# A minibinder against an actinomycete response regulator

The binder covered a compact patch on a response regulator transcription factor from Actinomycetes: the outer face of the target's C-terminal helix, the polar loop leading into it, and the edge of a neighbouring loop.

Target sequence: MEHLDSGGGLGLSTRDLAVLGMLASGADIAQIASALNYSGRTIKNIIHGITNTLGVNNRTQAVAYVVRAGLL

Starting binder, 77 residues: PMSFIDIIKKLLRKYGKYPKLKKVIKKYLPLLEKNKNSIEAQADIMIAFFDELQALAKKDPEIAELLKQIEAVFDSQ

The two are predicted to dock like this:
């Protein structure tokens, strides 16, 4: 069975996918930070890391690509 | 909280005075609204939208500069 730890072939961690799933559901930074018990700054840094890993320019592109890839 | 539809509506409000951008935004917004119940369809539509914006930016330096600002809007949600 496929594991969910690495985000398939995209190089994303389980934490990254959790953040993206909440973004896809319409959560803002404060809501994600509260849900994961992080600061807003930490969530912004995680999102920046996601965009770099995917080679996209913003979080909206990141969500779209991961949805298309079936990882959400 | 901003969905894909809310983001595109924000772009229309902020950049709708630029005819080439307005045309592209107005092409894709109805497609998103028609597919509001399918995140998968919306993702495909958004990717096509980003591709068309990028193609415009390759042809028009003013659009290329605006795209940098637009990308910051996509990151400010």
């Amino acid at each position: 069975m496929e594991h969910l730890d690495s985000g398939g072939g995209l190089g994303l961690s389980t934490r990254d996918l959790a953040v993206l799933g909440m973004l896809a559901s319409g959560a803002d930074i404060a809501q994600i930070a509260s849900a994961l018990n992080y600061s807003g700054r930490t969530i912004k840094n995680i999102i920046h890391g996601i965009t770099n890993t995917l080679g996209v320019n913003n979080r909206t592109q990141a969500v779209a690509y991961v949805v298309r890839a079936g990882l959400l | 909280p901003m969905s894909f539809i809310d983001i595109i509506k924000k772009l229309l409000r902020k950049y709708g005075k630029y005819p080439k951008l307005k045309k592209v935004i107005k092409k894709y917004l109805p497609l998103l609204e028609k597919n509001k119940n399918s995140i998968e369809a919306q993702a495909d539509i958004m990717i096509a939208f980003f591709d068309e914006l990028q193609a415009l930016a390759k042809k028009d330096p003013e659009i290329a500069e605006l795209l940098k600002q637009i990308e910051a809007v996509f990151d400010s949600q």

Every structure and effect described here was computed, and none was confirmed by experiment. Each trial mutated the parent, meaning the best design up to that point.

## Binder helix 1 and its neighbours on the target helix

Trial 1 was F4Y+I7M+Q77M. In binder helix 1, F4 lay against target T60, V63 and A64, and I7 against T60, while the terminal Q77 grazed target D28 and R59. Predicted binding dropped, and the variant could not be placed reliably. A hydroxyl at position 4 may have suited that largely nonpolar patch poorly, though the other mutations could have been responsible.

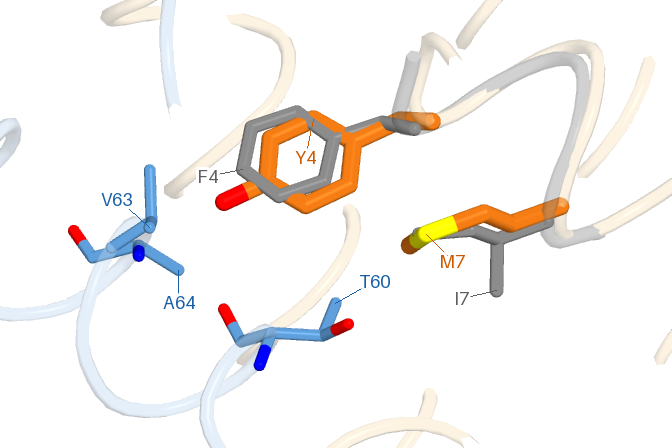
F4Y and I7M overlaid on the parent's pose near target T60, V63 and A64, with old side chains gray, new ones orange and target residues blue. Throughout, dashed lines are the polar contacts of just the one model drawn; some don't hold up in repeat predictions, and the text doesn't count them.

Trial 2, F4Q+F50Q+F74T, replaced F4 along with F50 in helix 3, which touched target T60 and Q61, and F74 in helix 4, which touched target N58 and hydrogen-bonded to T60 through its own backbone. The variant was a worse predicted binder than the parent, with no dependable docking. Exchanging all these rings for polar groups probably removed too much packing surface.

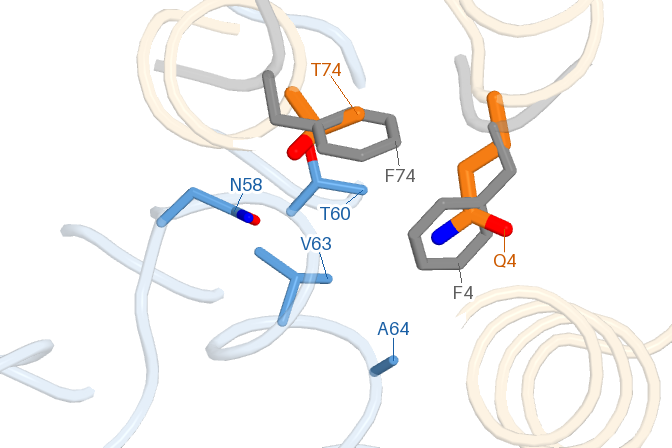
F4Q and F74T overlaid on the parent's pose beside target N58, T60, V63 and A64.

Trial 3, P1S+F4A+I7V, changed P1, which rested on target G26, and shortened both helix 1 residues over target T60. The computed verdict was unfavorable, and the binder's position was uncertain. Alanine and valine kept the hydrophobic character but may have lacked the reach.

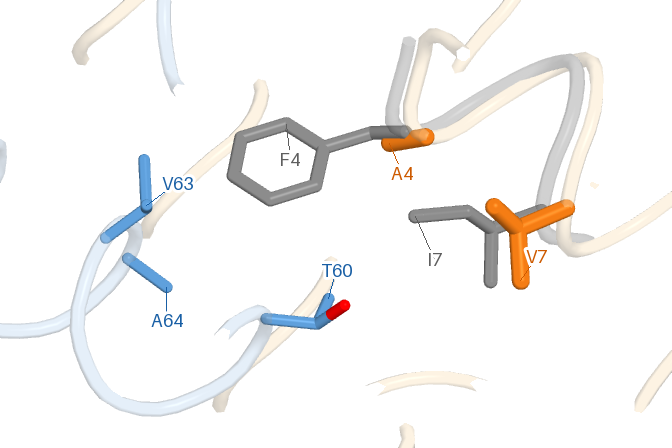
F4A and I7V overlaid on the parent's pose near target T60, V63 and A64.

Trial 4 was P1V+I47A, altering the contact with target G26 and the helix 3 isoleucine that lay across target A64, Y65 and R68. Interaction was predicted to be disfavored, and no clear binding mode emerged. Alanine would plausibly have left much of that surface uncovered.

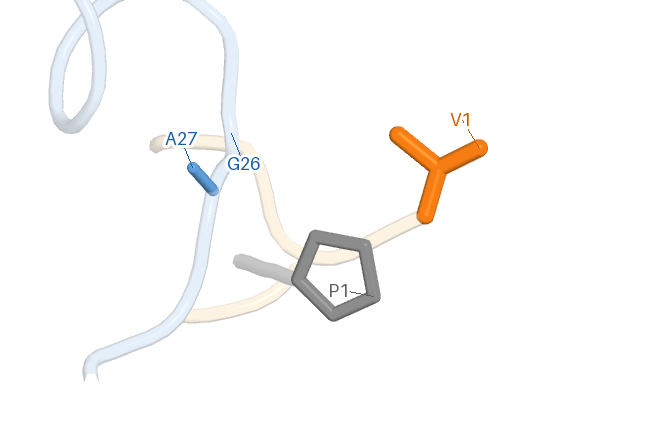
P1V overlaid on the parent's pose beside target G26 and A27.

Trial 5 tried I7K+I39H+Q77L. Binder I7 touched target T60, I39 in helix 3 touched target V67, and Q77 was peripheral. Modelled binding fell, without a trustworthy complex to inspect. Putting charged or polar groups at hydrophobic contacts was a likely cost.

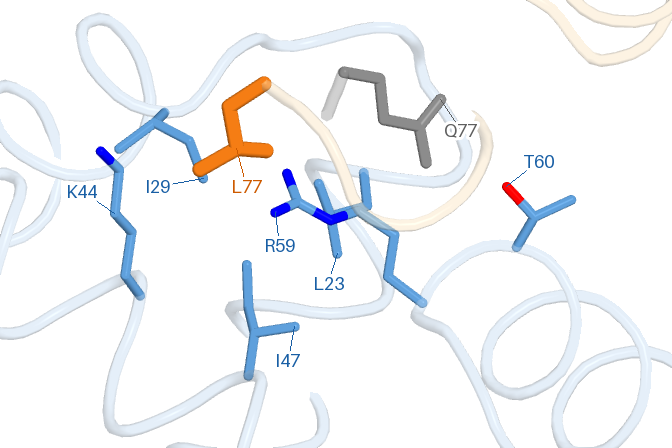
Q77L overlaid on the parent's pose, with target L23, I29, K44, I47, R59 and T60.

## Binder helix 4 and the target's asparagine loop

Trial 6, P1S+F74D, changed the proline on target G26 and the ring against target N58. The variant was a better predicted binder and became the parent. S1 stayed against G26 and added a backbone-to-backbone hydrogen bond. D74 hydrogen-bonded to the target's N58 and T60 side chains and to the T60 backbone. Binder E71 also gained a hydrogen bond to target Q61, while F50 lost touch with T60.

T60 sat near the start of its helix, where exposed backbone amides generally welcome a carboxylate. That made D74 an attractive explanation, although its effect was not separated from that of S1.

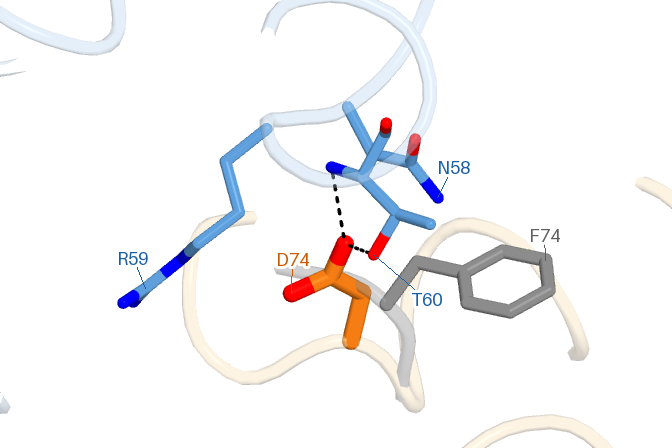
F74D beside target N58, R59 and T60.

Trial 7 was I7F+F50S+E71Q. Binder I7 touched target T60, F50 touched Q61, and E71 in helix 4 hydrogen-bonded to target N57 and Q61. The predicted verdict was strongly unfavorable, and the docking was unreliable. Crowding at position 7 or a gap at position 50 could have outweighed anything the subtler E71Q did.

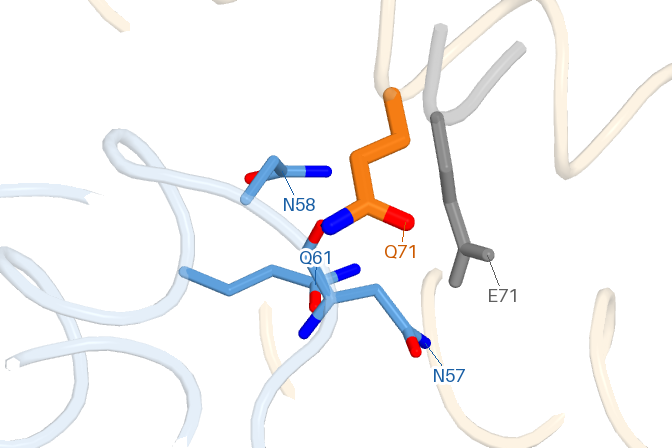
E71Q near target N57, N58 and Q61.

Trial 8, E71D+D74Y+D75N, reworked helix 4, where E71 bonded to target N57 and Q61, D74 to N58 and T60, and the D75 backbone to R59. Interaction was predicted to be heavily disfavored, with no credible placement. Tyrosine probably could not reproduce the aspartate's close hydrogen bonds.

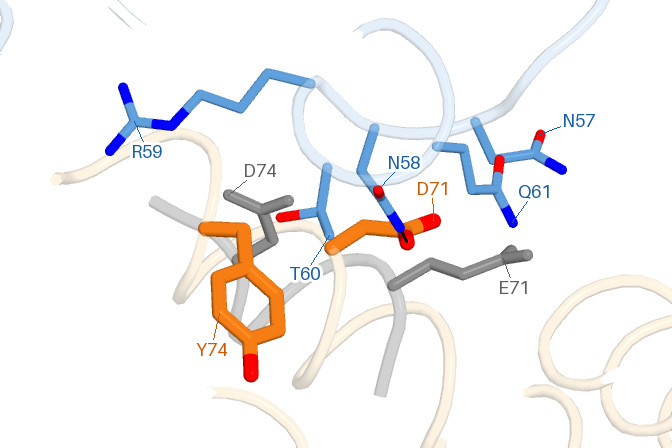
D74Y and E71D near target N57, N58, R59, T60 and Q61.

Trial 9 tried F50L+D74H, replacing the ring on target Q61 and the carboxylate at target N58 and T60. Computed binding dropped sharply and the arrangement was left unresolved. Histidine can hydrogen-bond, but it may have lacked the right shape and charge, and leucine offered less surface than phenylalanine.

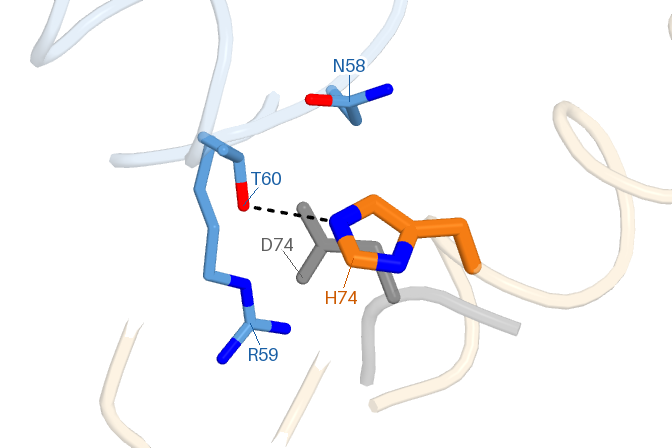
D74H beside target N58, R59 and T60.

Trial 10, I47A+D74V, changed the isoleucine over target A64, Y65 and R68 together with the same aspartate. This was a far worse predicted binder, and it could not be positioned with confidence. Valine cannot accept side-chain hydrogen bonds and alanine covers little, so both ends of the patch may have suffered.

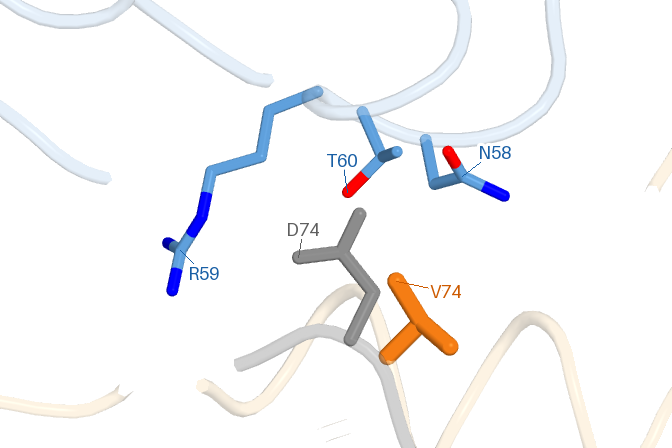
D74V beside target N58, R59 and T60.

Trial 11 was I39L+E71N+D75N. Binder I39 rested on target V67, E71 bonded to N57 and Q61, and D75 bonded through its backbone to R59. The computed verdict was strongly favorable, and all three mutations were carried forward.

L39 kept the V67 contact. N71 lay against target N57 and N58 and hydrogen-bonded to N58, a bond that D74 gave up. N75 packed against N58 and bonded to the backbone of N57 and R59, while binder F50 gained contact with N58 and T60. Asparagine both donates and accepts hydrogen bonds, which plausibly suited this loop better than a cluster of acids. No mutation could take sole credit, and D75N had also been present in the unsuccessful trial 8.

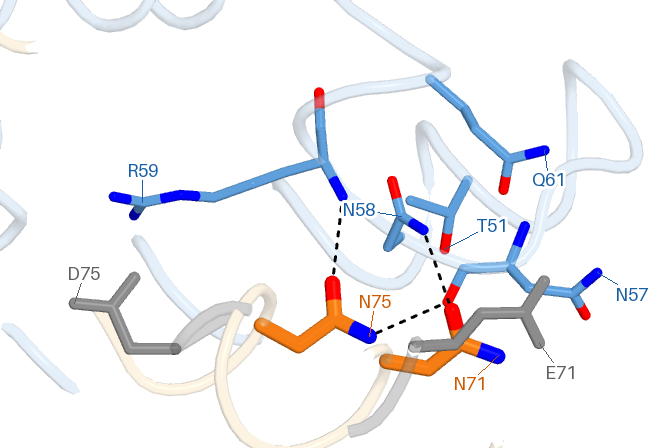
D75N and E71N with target T51, N57, N58, R59 and Q61.

## Binder helix 3 and the length of the target helix

Trial 12, L39M+I47E+Q77K, changed the leucine on target V67, the isoleucine on A64, Y65 and R68, and the glutamine that brushed target D28, I29 and R59. Interaction was predicted to be greatly disfavored. M39 still touched V67, the K77 backbone bonded to R59, and binder E47 and D44 both formed salt bridges with R68. However, E47 no longer covered A64 or Y65, which suggested that exposed ion pairs were a poor exchange for hydrophobic packing.

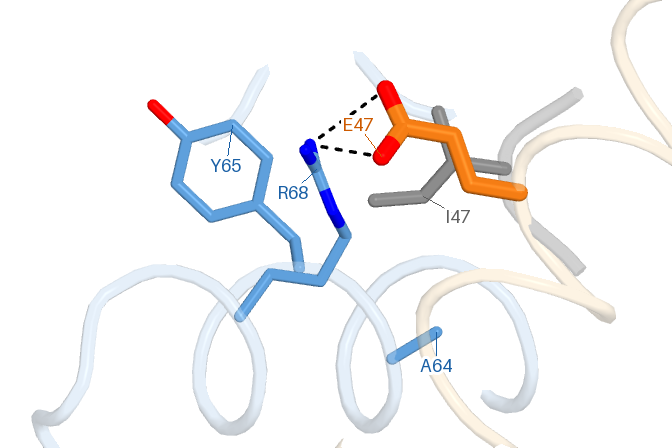
I47E near target A64, Y65 and R68.

Trial 13 tried E40T+F50Y+N71I. In helix 3, E40 only skimmed target V67 and F50 lay on N58, T60 and Q61, while N71 touched N57 and bonded to N58. Predicted binding fell steeply. T40 remained marginal, Y50 kept the ring's contacts and added a hydrogen bond to N58, and I71 touched only N57. Losing the asparagine's bond or burying a hydroxyl may have mattered, but the contacts did not readily explain so large a decline.

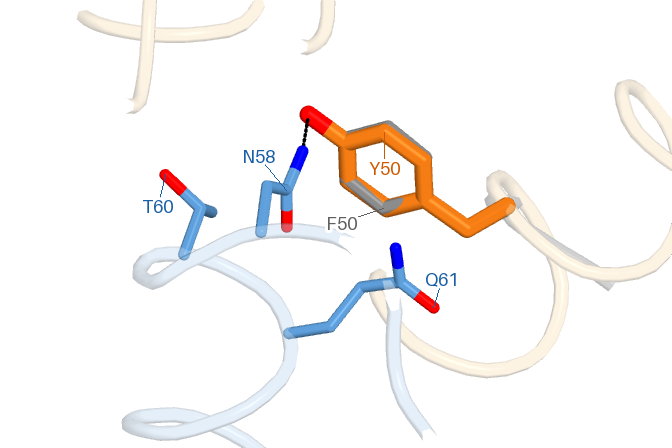
F50Y against target N58, T60 and Q61.

Trial 14 was L39N+A43Y, at neighbouring turns of helix 3, where L39 touched target V67 and A43 sat against A64 and V67. The variant was a much worse predicted binder. N39 made no lasting contact. Y43 additionally reached target V63, and binder D44 paired with R68, but F4 lost A64 and I7 lost T60. The tyrosine may have wedged helix 1 away from the target, compounding the loss at position 39.

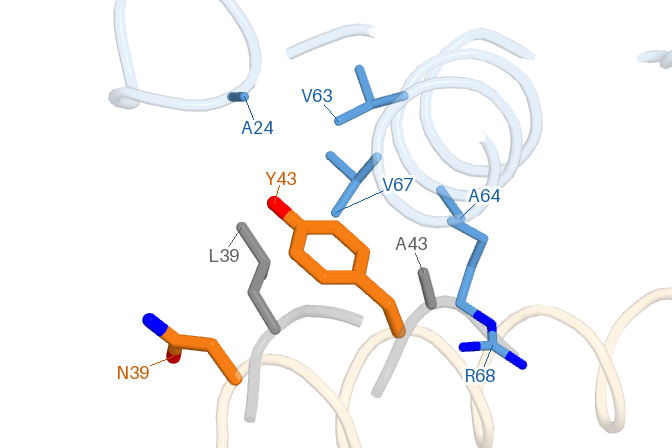
A43Y and L39N with target A24, V63, A64, V67 and R68.

## The polar loop and the rim of the patch

Trial 15, F50Y+D74Y, changed the ring over target N58, T60 and Q61 and the aspartate, which by then bonded to the backbone of R59 and T60 and to the T60 hydroxyl. The modelled verdict was very unfavorable, with no convincing complex. The starting design had accommodated a ring at position 74, so lost hydrogen bonds seemed a likelier cause than bulk alone.

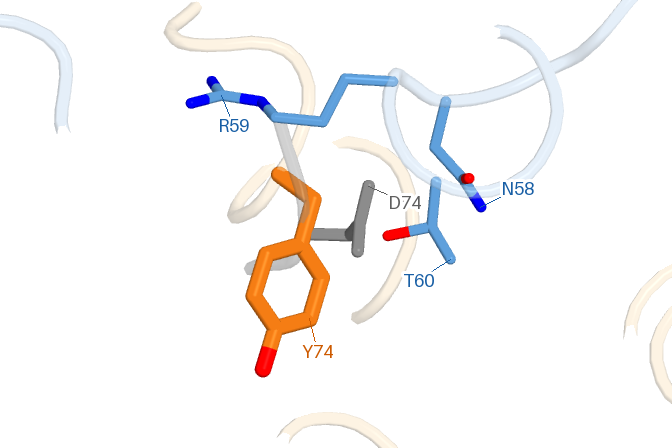
D74Y beside target N58, R59 and T60.

Trial 16 was A43E+D74Y+N75K. Binder A43 faced target A64 and V67, D74 held the start of the target helix, and N75 bonded to the N57 and R59 backbone. Interaction was predicted to be severely disfavored, and the binder found no well-defined position. The variant probably disrupted the polar network while also pushing a charge against nonpolar residues.

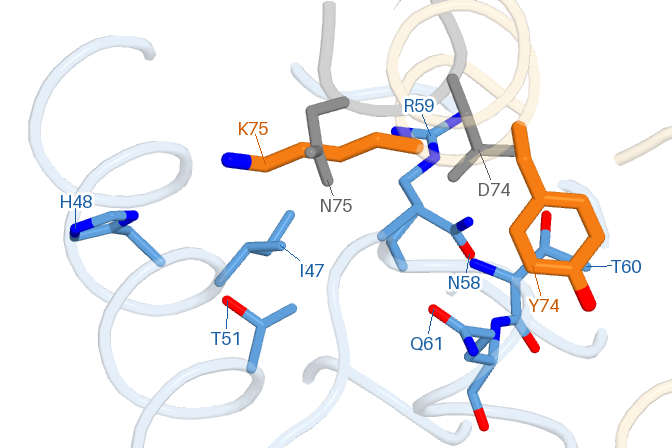
N75K and D74Y overlaid on the parent's pose, with target I47, H48, T51, N58, R59, T60 and Q61.

Trial 17 tried F4L+F50V+Q54K. Binder F4 covered target T60, V63 and A64, F50 covered N58, T60 and Q61, and Q54 in helix 3 lightly touched N57 and Q61. Computed binding dropped a long way, leaving the docking in doubt. Smaller aliphatic side chains may not have filled the space the rings occupied.

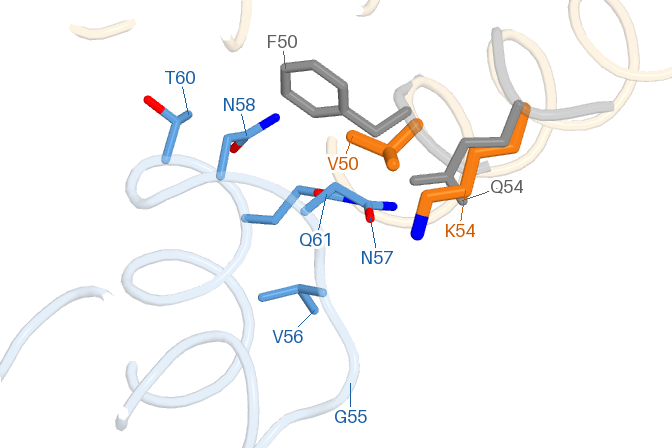
F50V and Q54K overlaid on the parent's pose near target G55, V56, N57, N58, T60 and Q61.

Trial 18, S3W+D6N+K34A, changed S3 and D6 in helix 1 and K34 in helix 2, none of which consistently touched the target. The variant was a better predicted binder and became the parent. W3 packed against target L23, A24, T60 and V63 and hydrogen-bonded to the L23 backbone, and the binder's N75 backbone gained a bond to R59. N6 and A34 stayed out of contact. An indole offers both a broad nonpolar face and a hydrogen-bond donor, so W3 was the likeliest contributor, though it was not tested alone.

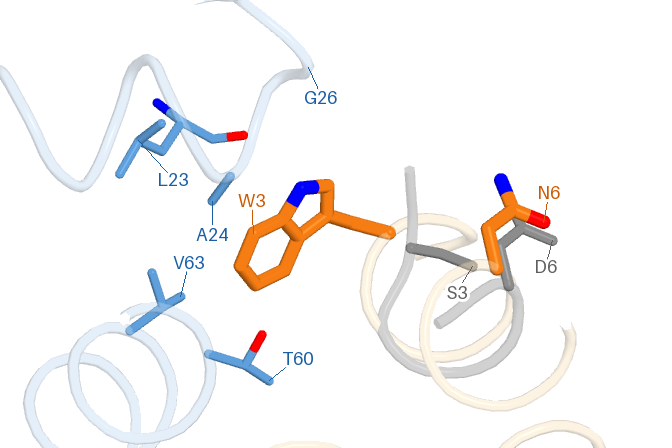
S3W and D6N with target L23, A24, G26, T60 and V63.

Trial 19 was A43Q+N75Q, lengthening the residue against target A64 and V67 and the amide bonded to N57 and R59. The predicted verdict was strongly unfavorable, and no reliable pose was obtained. Glutamine may have crowded position 43, overshot the backbone partners of position 75, or both.

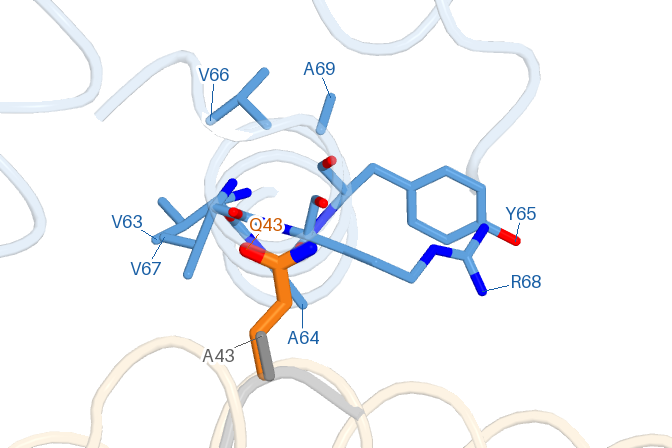
A43Q overlaid on the parent's pose beside target V63 through A69.

## The interface as a whole

The best design came from trial 18 and carried P1S+S3W+D6N+K34A+I39L+E71N+F74D+D75N. It was predicted to bind far better than the starting design, with a confidently modelled interface.

Its sequence: SMWFINIIKKLLRKYGKYPKLKKVIKKYLPLLEANKNSLEAQADIMIAFFDELQALAKKDPEIAELLKQINAVDNSQ

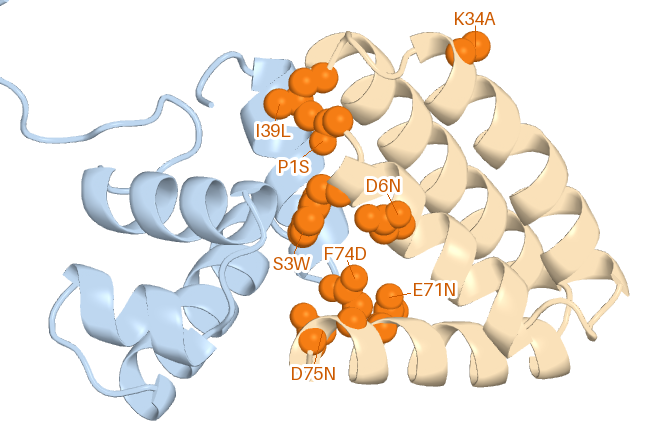
The final complex, with the target pale blue, the binder pale orange and side chains that differ from the start as orange spheres.

Because mutations always came in groups, the preferences at individual positions remained inferences. Along the target helix, the predictions favored a continuous hydrophobic cover: binder F4 and I7 around target T60, an aliphatic residue such as L39 on V67, I47 across A64, Y65 and R68, and F50 over N58, T60 and Q61. They favored a small residue at binder position 43, and a tryptophan at position 3 extending the cover to target L23 and A24.

From target N57 to T60, the predictions favored short polar side chains, with binder D74 meeting the start of the helix and N71 and N75 bonding to N58 and the nearby backbone. They disfavored variants that shrank the phenylalanines, enlarged A43, put polar groups on the hydrophobic contacts, traded the packing of I47 for a salt bridge, or gave up the hydrogen bonds of D74.